# Shaping a minibinder against Immunity protein 51

A glutamate on a loop of Immunity protein 51 offers a negative charge beside a surface of β-strands, where hydrophobic side chains mix with serines. This protein was the target of a 91-residue minibinder.

Target sequence: MTEAIDHADLAPLSLFDTSPGNYSLILSDNHFAEAADLFEAAGQEVSGYCWDAVAHTAVRVHAPELADRIGGFDPEAGMMCVYGNDEAALRELGLILSGAFHDRAKLAALIEVTDPGDWD

Starting binder: MSVIVTITVETLDPRTREVIARIYDDNGNEVTNSIRRRIEDEDEAERIARSFILYVLARVHELGIRRPVNIDFEEVLDVLRGRRNSIEVRV

A model of the two together, with the target as the first chain:
């Protein structure tokens, strides 16, 4: 049984309890158009892989302590997905990414410092 | 007033093993973008089923629905593997 964890500050990201003690933080393709221009300025066609690269950057730049508390990253073209057994860590990352989603300057700054190798 | 939606997961093309999920309101209107996935490699079927469920859950959450969605992994996997034609979940 899978249940959404209701946290309004994460929008448009979603945090789900995917099985007991296992959580997934998701951004789906319905939300990719909003920032497509920023990714295109960096030479990237917006995708779940693009948001995955930004998620890695956000951890490195803003919250490096989360790196050991995240289980993994499992992106697809249509979905950014970060998973693990530490709900609070995923929620904290979700808050950072939600903030970047709603603040073009924050998102552009993360894109600018994203490791070129992470876009793929 | 709560809006009830119906999630369907069904075989779109049994030849190519393509599966589609759609979400309808109680008037029968599709209310968000569908999700399509194809099994190209049987070894990936479980990963694809888990991923497919996450897309569906994200769609439901994006509609503002916070009620639990009891979508069953084994049933989705059965559709992906051609053992079952469809499932229907009301939320």
């Amino acid at each position: 049984m899978t249940e959404a964890i209701d946290h309004a500050d994460l929008a448009p990201l979603s945090l789900f309890d995917t099985s007991p003690g296992n959580y997934s933080l998701i951004l789906s393709d319905n939300h990719f158009a909003e920032a497509a221009d920023l990714f295109e300025a960096a030479g990237q066609e917006v995708s779940g892989y693009c948001w995955d690269a930004v998620a890695h950057t956000a951890v490195r730049v803003h919250a490096p302590e989360l790196a050991d508390r995240i289980g993994g990253f499992d992106p697809e073209a249509g979905m950014m997905c970060v998973y693990g057994n530490d709900e609070a860590a995923l929620r904290e990352l979700g808050l950072i990414l939600s903030g970047a989603f709603h603040d073009r300057a924050k998102l552009a700054a993360l894109i600018e410092v994203t490791d070129p190798g992470d876009w793929d | 007033m709560s809006v009830i939606v119906t999630i369907t997961v069904e075989t779109l093309d049994p030849r190519t093993r393509e599966v589609i999920a759609r979400i309808y309101d109680d008037n029968g209107n599709e209310v968000t973008n569908s999700i399509r996935r194809r099994i190209e490699d049987e070894d990936e079927a479980e990963r694809i089923a888990r991923s497919f469920i996450l897309y569906v859950l994200a769609r439901v959450h994006e509609l503002g629905i916070r009620r639990p969605v009891n979508i069953d992994f084994e049933e989705v996997l059965d559709v992906l593997r051609g053992r079952r034609n469809s499932i229907e979940v009301r939320v």

Nothing was measured in a lab; every structure and outcome here was a computed prediction.

At the start, the binder's first helix lay across the site. Its Arg47, Ser51 and Tyr55 engaged that glutamate, target Glu76, while its Arg59 and Glu62 reached the target's polar stretch from Ser28 to His31. Each trial mutated the working design, meaning the best binder so far.

## 1. Y55T and A58V

Together, Y55T and A58V were predicted to diminish binding sharply. Binder Tyr55 had hydrogen-bonded to target Glu76 and the Gly78 backbone, while Ala58 only grazed target Phe16, Ile26 and Ser28. The mutant could not be placed reliably. Both new residues are β-branched and suit helices poorly, so either could have contributed.

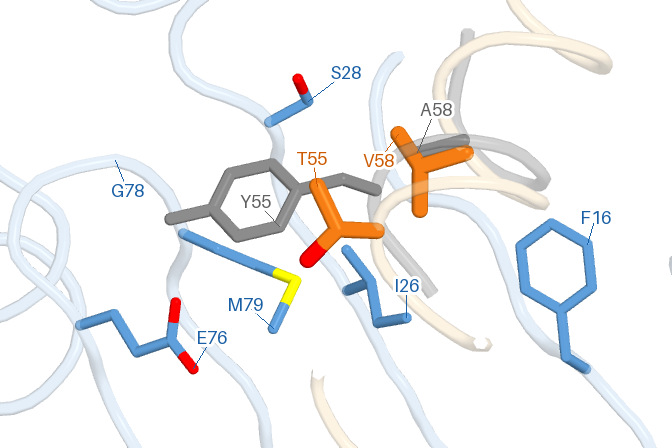
Y55T and A58V near target Phe16, Ile26, Glu76 and Met79, with old side chains gray, new ones orange and target residues blue. Each close-up shows one of several predicted models, with close polar atoms joined by dashes; the text follows the consensus of the predictions, so the two can differ.

## 2. E62D

E62D scored above the starting binder and became the working design. On the helix, Glu62 had hydrogen-bonded to target Ser28, Asn30 and His31. The shorter aspartate kept only His31, and binder Asn70 gained a contact with target Met1. These contacts did not obviously explain the improvement.

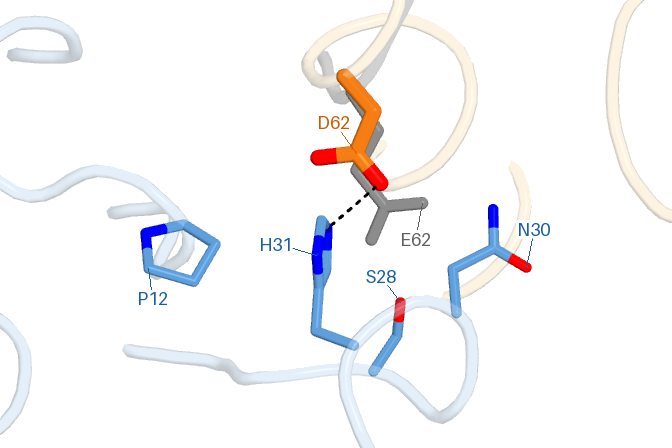
E62D beside target Ser28, Asn30 and His31.

## 3. Y55F and D62N

The pairing of Y55F with D62N ranked far worse than the working design. Phenylalanine lacks the hydroxyl that let binder Tyr55 bond to target Glu76, and asparagine removed the charge beside target His31. No dependable complex emerged, and the effects could not be separated.

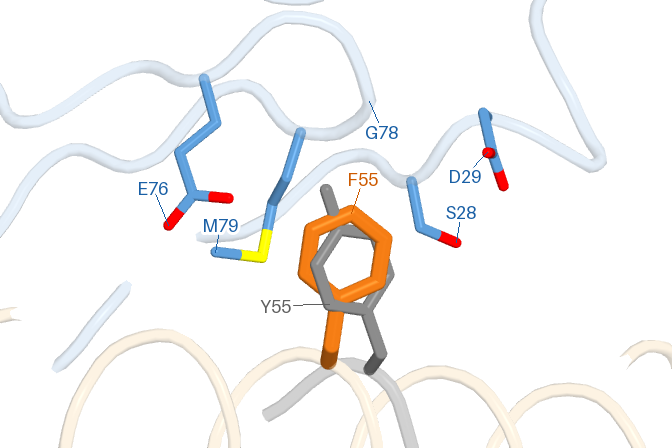
Y55F near target Glu76, Gly78 and Met79.

## 4. D62K

D62K alone was predicted to be very harmful. Binder Asp62 had rested against target His31 and hydrogen-bonded to it; with lysine, the binding mode became uncertain. A long, positive side chain probably suited this spot poorly, given the nearby histidine and the binder's own Arg59.

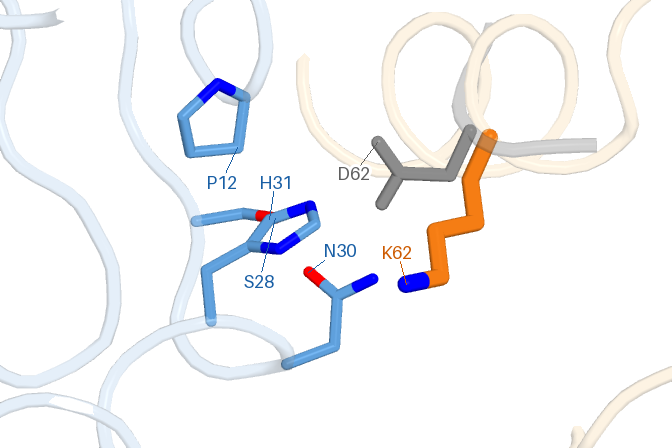
D62K beside target Asn30 and His31.

## 5. Y55K

Y55K was expected to give a weaker binder. Tyr55 had lain against target Gly78 and Met79 and bonded to Glu76, whereas lysine formed a salt bridge with target Asp29. Binder Thr32 and Asn33 also lost their hydrogen bonds to target Asn30. The new charge pair apparently did not replace what tyrosine had provided.

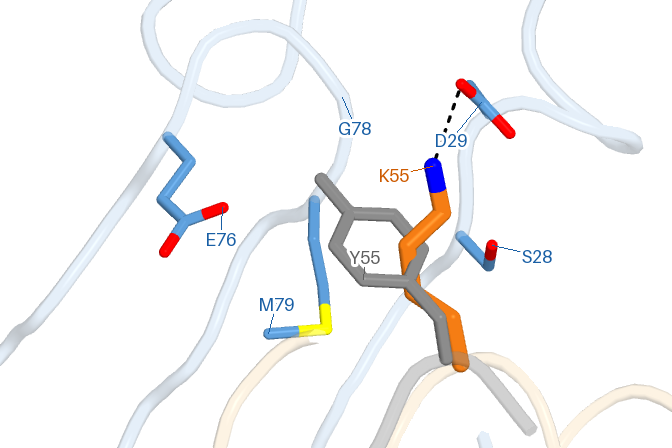
Y55K among target Asp29, Glu76, Gly78 and Met79.

## 6. A58I and D62T

With A58I and D62T, the binder scored far below the working design. Its Ala58 had sat against target Ile26, and its Asp62 against His31. No trustworthy arrangement was found for the mutant. Crowding at 58, the lost charge or added β-branching in the helix might each have mattered.

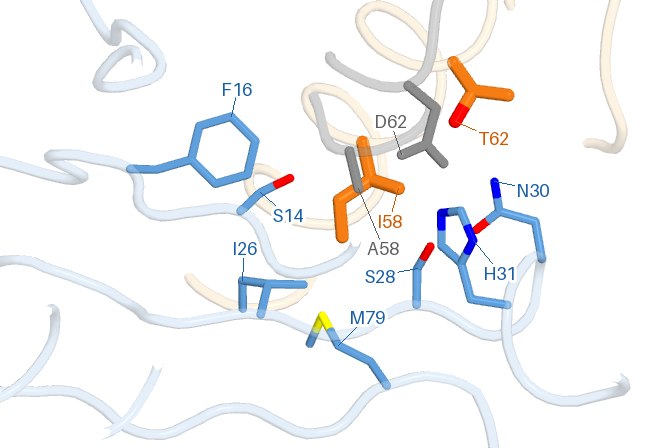
A58I and D62T facing target Phe16, Ile26, Asn30 and His31.

## 7. A58F and R59Y

A58F combined with R59Y ranked much worse. Binder Phe58 spread beyond target Ile26 to Ser14, Phe16, Leu27, Ser28 and His31. Its neighbor Tyr59 hydrogen-bonded to target Asp29, but gave up arginine's salt bridge there and its bond to Ser28. Broader contact did not ensure a better prediction.

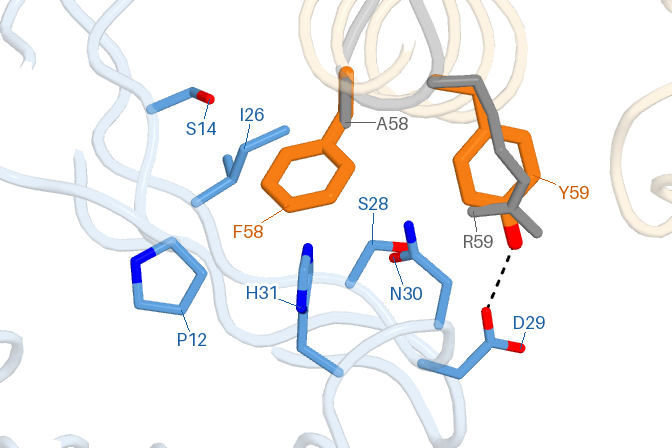
A58F and R59Y near target Ser14, Ile26, Ser28 and Asp29.

## 8. N33R and D62E

N33R and D62E were jointly predicted to diminish binding. In a binder loop, Arg33 kept a hydrogen bond to target Asn30 and added a salt bridge to Asp29. Glu62 regained its original partners, while binder Arg59 lost target Ser28. The result agreed with the earlier preference for aspartate at 62, although Arg33 may have shared the cost.

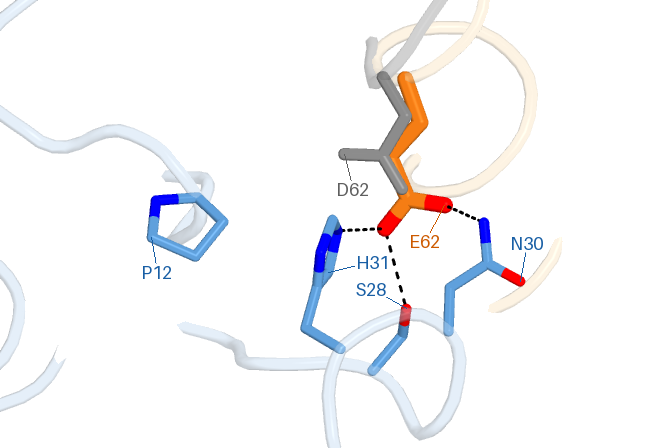
D62E beside target Ser28, Asn30 and His31.

## 9. S51A and R59M

The variant carrying S51A and R59M was expected to be a much weaker binder. Ala51 could not keep serine's hydrogen bond to target Glu76. Met59 still touched target Asn30 but lost arginine's links to Ser28 and Asp29, and binder Tyr55 also released Glu76. Losing polar anchors at both ends of the site plausibly explained the drop.

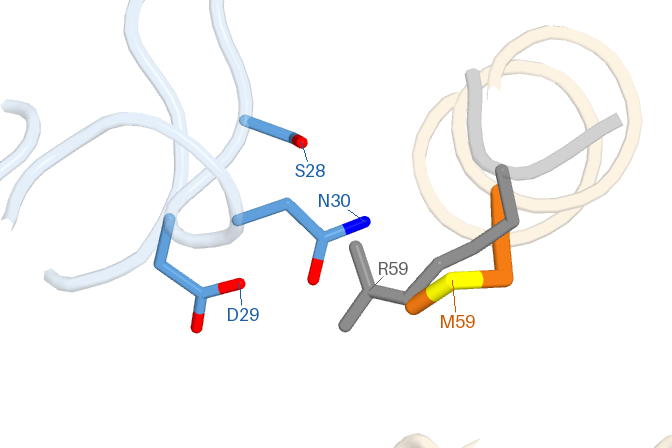
R59M beside target Ser28, Asp29 and Asn30.

## 10. N33L and A58F

N33L with A58F scored well below the working design. Leucine removed the binder loop's amide that had bonded to target Asn30, and phenylalanine added bulk where Ala58 had met target Ile26. The modelled complex was too uncertain to show which mattered more.

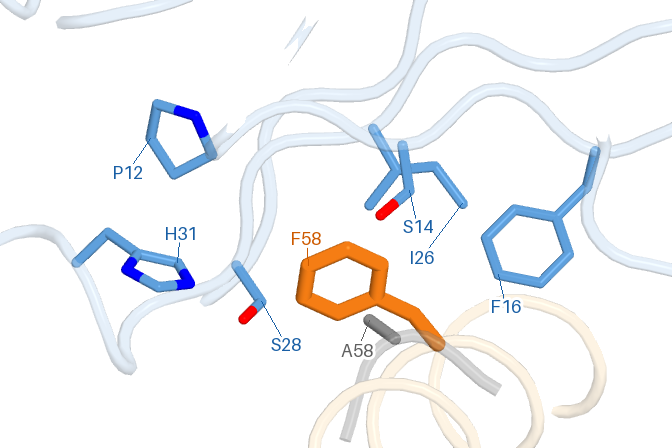
A58F facing target Ser14, Phe16, Ile26 and Ser28.

## 11. S51R and D62T

S51R and D62T together ranked worse. Binder Arg51 replaced serine's hydrogen bond with salt bridges to target Asp74 and Glu76, and Thr62 held on to target His31. However, binder Arg47 lost its own salt bridge to Glu76, so the arginines may have competed for one partner.

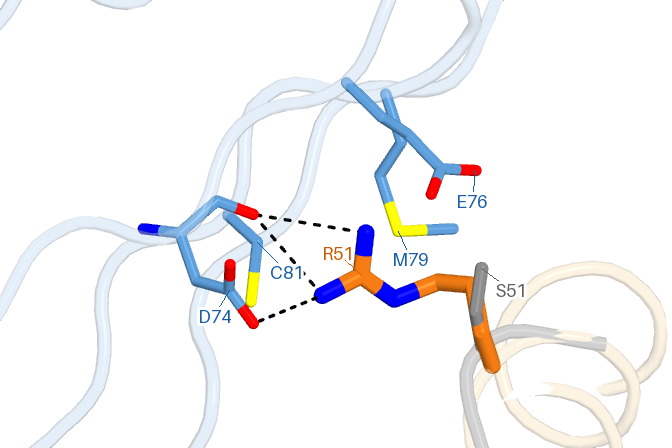
S51R among target Asp74, Glu76, Met79 and Cys81.

## 12. A58L

On its own, A58L was predicted to diminish binding greatly. Alanine had fitted against target Ile26, but the leucine variant had no credible docked position. Since leucine favors helices, a poor fit of its branched tip against the target seemed the likelier cause.

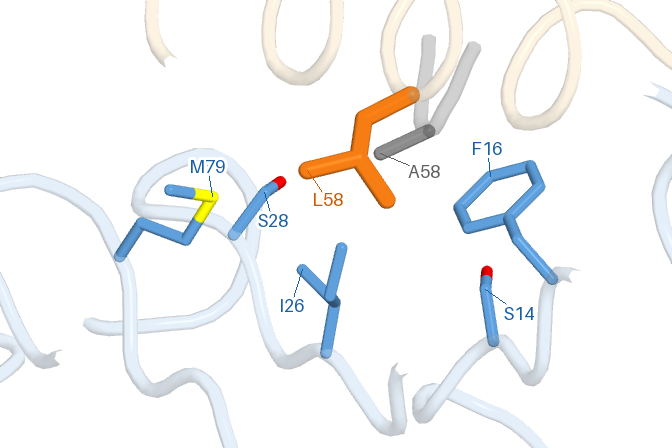
A58L facing target Phe16, Ile26 and Met79.

## 13. Y55W

Y55W was predicted to be harmful. The larger ring still touched target Gly78 and bonded to Asp29, but it abandoned tyrosine's contacts with Glu76 and Met79. As with lysine here, binder Thr32 and Asn33 let go of target Asn30. Tyrosine's particular shape and hydroxyl seemed to suit this arrangement best.

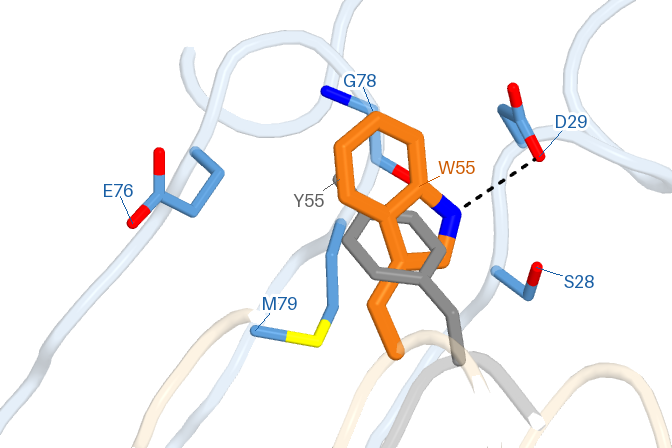
Y55W among target Asp29, Glu76, Gly78 and Met79.

## 14. S51F and L54A

S51F and L54A were together predicted to boost binding, and both entered the working design. Binder Phe51 traded serine's hydrogen bond for contact with target Asp74, Glu76 and Cys81. Ala54 met target Ile26, where leucine had met Met79.

The binder also shifted. Its Arg47 left target Glu76 for Asp74 and Tyr83, its Ile35 reached Glu76, and its Thr32 and Asn33 released Asn30. Enlarging one side chain while shrinking another a helical turn away may have seated the helix better, but neither mutation was tested alone.

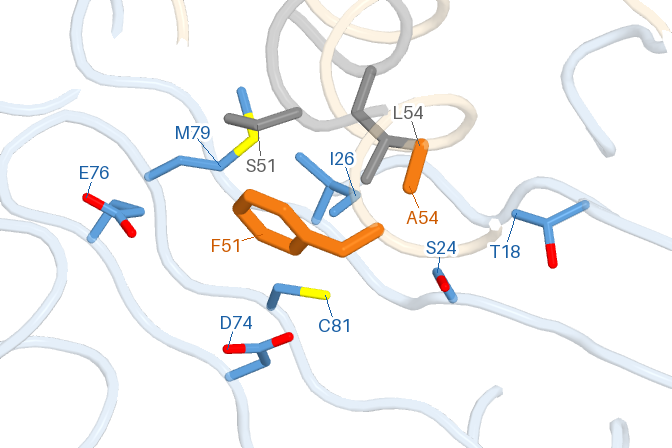
S51F and L54A near target Ile26, Asp74, Glu76, Met79 and Cys81.

## 15. A54R and I71L

A54R plus I71L ranked far below the new working design. Binder Arg54 reached past target Ile26 to bond with Ser24 and form a salt bridge with Asp74. The binder moved again, and its Arg47 lost Asp74 and Tyr83. In a binder loop, Leu71 lost the backbone bond to target Thr2. Arginine's bulk may have undone the previous fit, though the loop mutation could also have contributed.

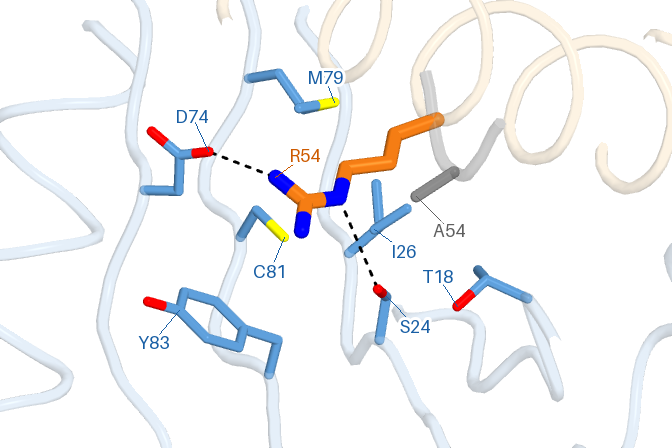
A54R among target Ser24, Ile26, Asp74 and Cys81.

## 16. A58R

A58R was expected to yield a far weaker binder. Ala58 now nestled among target Phe16, Ile26 and Met79. Arginine lost Met79 but hydrogen-bonded to target Ser14, Ser28, His31 and the Pro12 backbone. Confining a large, charged group with no acidic partner probably cost more than those bonds returned.

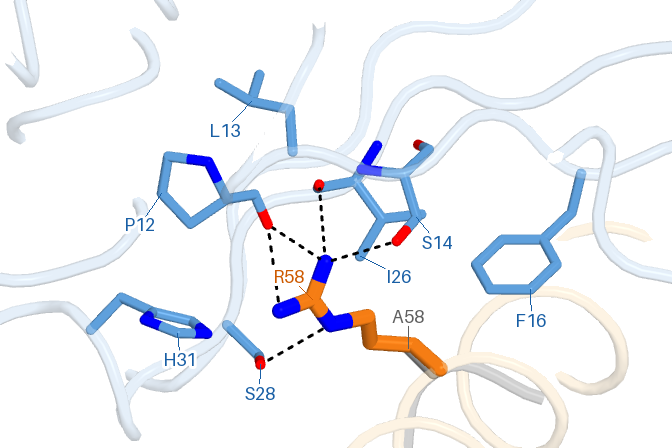
A58R among target Pro12, Ser14, Phe16, Ser28 and His31.

## 17. A58Q and N70D

The combination of A58Q and N70D was predicted to be helpful and was carried forward. Binder Gln58 preserved alanine's contacts with target Phe16, Ile26 and Met79, touched Ser28 and hydrogen-bonded to Ser14. Its slender stem and neutral amide plausibly matched this partly hydrophobic, partly polar patch. In the loop, Asn70 had only brushed target Met1 and Asp70 found no lasting partner, but its contribution was not isolated.

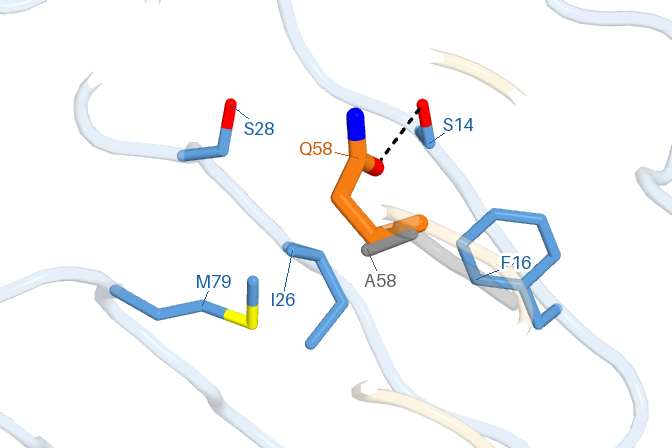
A58Q among target Ser14, Phe16, Ile26, Ser28 and Met79.

## 18. Q58N and I71V

Q58N with I71V scored far below the working design. The shorter Asn58 bonded to target Ser28 instead of Ser14 and lost Met79. Binder Val71 gained a backbone bond to target Thr2, while Val69 lost one. Glutamine's reach may have mattered, but so might the altered loop.

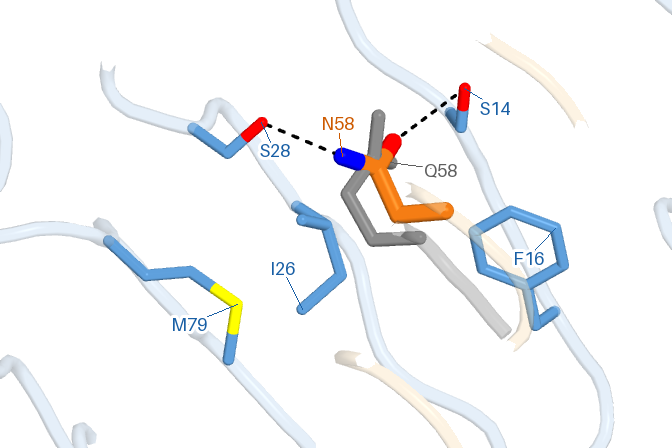
Q58N among target Ser14, Phe16, Ser28 and Met79.

## 19. R50L and V69L

R50L and V69L were predicted to be strongly harmful as a pair. On the helix, Leu50 still touched target Thr18 and Asn22 but lost arginine's hydrogen bond to Ser19. In the loop, Leu69 lost valine's backbone pairing with target Thr2. Either loss could have loosened the modelled interface.

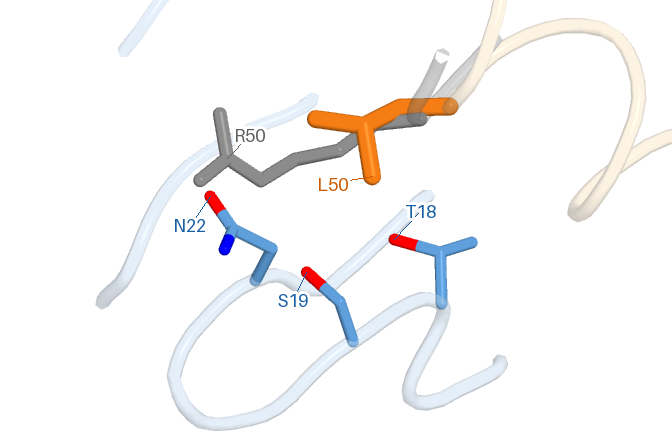
R50L beside target Thr18, Ser19 and Asn22.

## What the target favors

The best design came from trial 17 and carried S51F, L54A, A58Q, E62D and N70D. It ranked far better than the start, and its interface was predicted with confidence.

Final binder: MSVIVTITVETLDPRTREVIARIYDDNGNEVTNSIRRRIEDEDEAERIARFFIAYVLQRVHDLGIRRPVDIDFEEVLDVLRGRRNSIEVRV

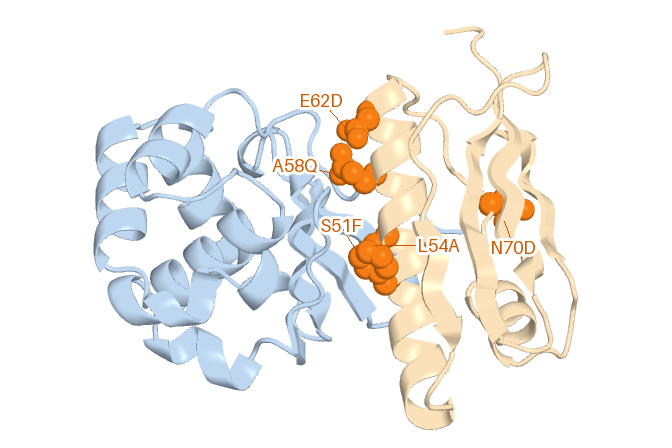
The final complex, with the target pale blue, the binder pale orange and side chains that differ from the start as orange spheres.

The predictions favored a helix fitted closely to the target's strands. At its center, they favored an aromatic Phe51 against target Asp74, Glu76 and Cys81, paired with a small Ala54 over Ile26. Position 58 did best with a slender, neutral glutamine, which arrived with Asp70 and spanned target Phe16, Ile26, Met79 and Ser14. Tyrosine remained preferred at 55, ending against target Met79, and a short acid at 62, ending beside Ser28 and Asn30.

Around this center, binder Arg37, Arg47 and Arg59 matched the target's acidic Glu76, Asp74 and Asp29. Binder Arg50 bonded to target Ser19, and the Val69 backbone paired with Thr2.

The predictions argued against leucine or arginine at 58, lysine at 62, and lysine or tryptophan at 55. Paired mutations also cast doubt on other bulky hydrophobics at 58, arginine at 51 or 54, and replacing Arg50 or Arg59. Extra hydrogen bonds and salt bridges were poor guides on their own, often appearing in lower-ranked designs that had lost existing contacts.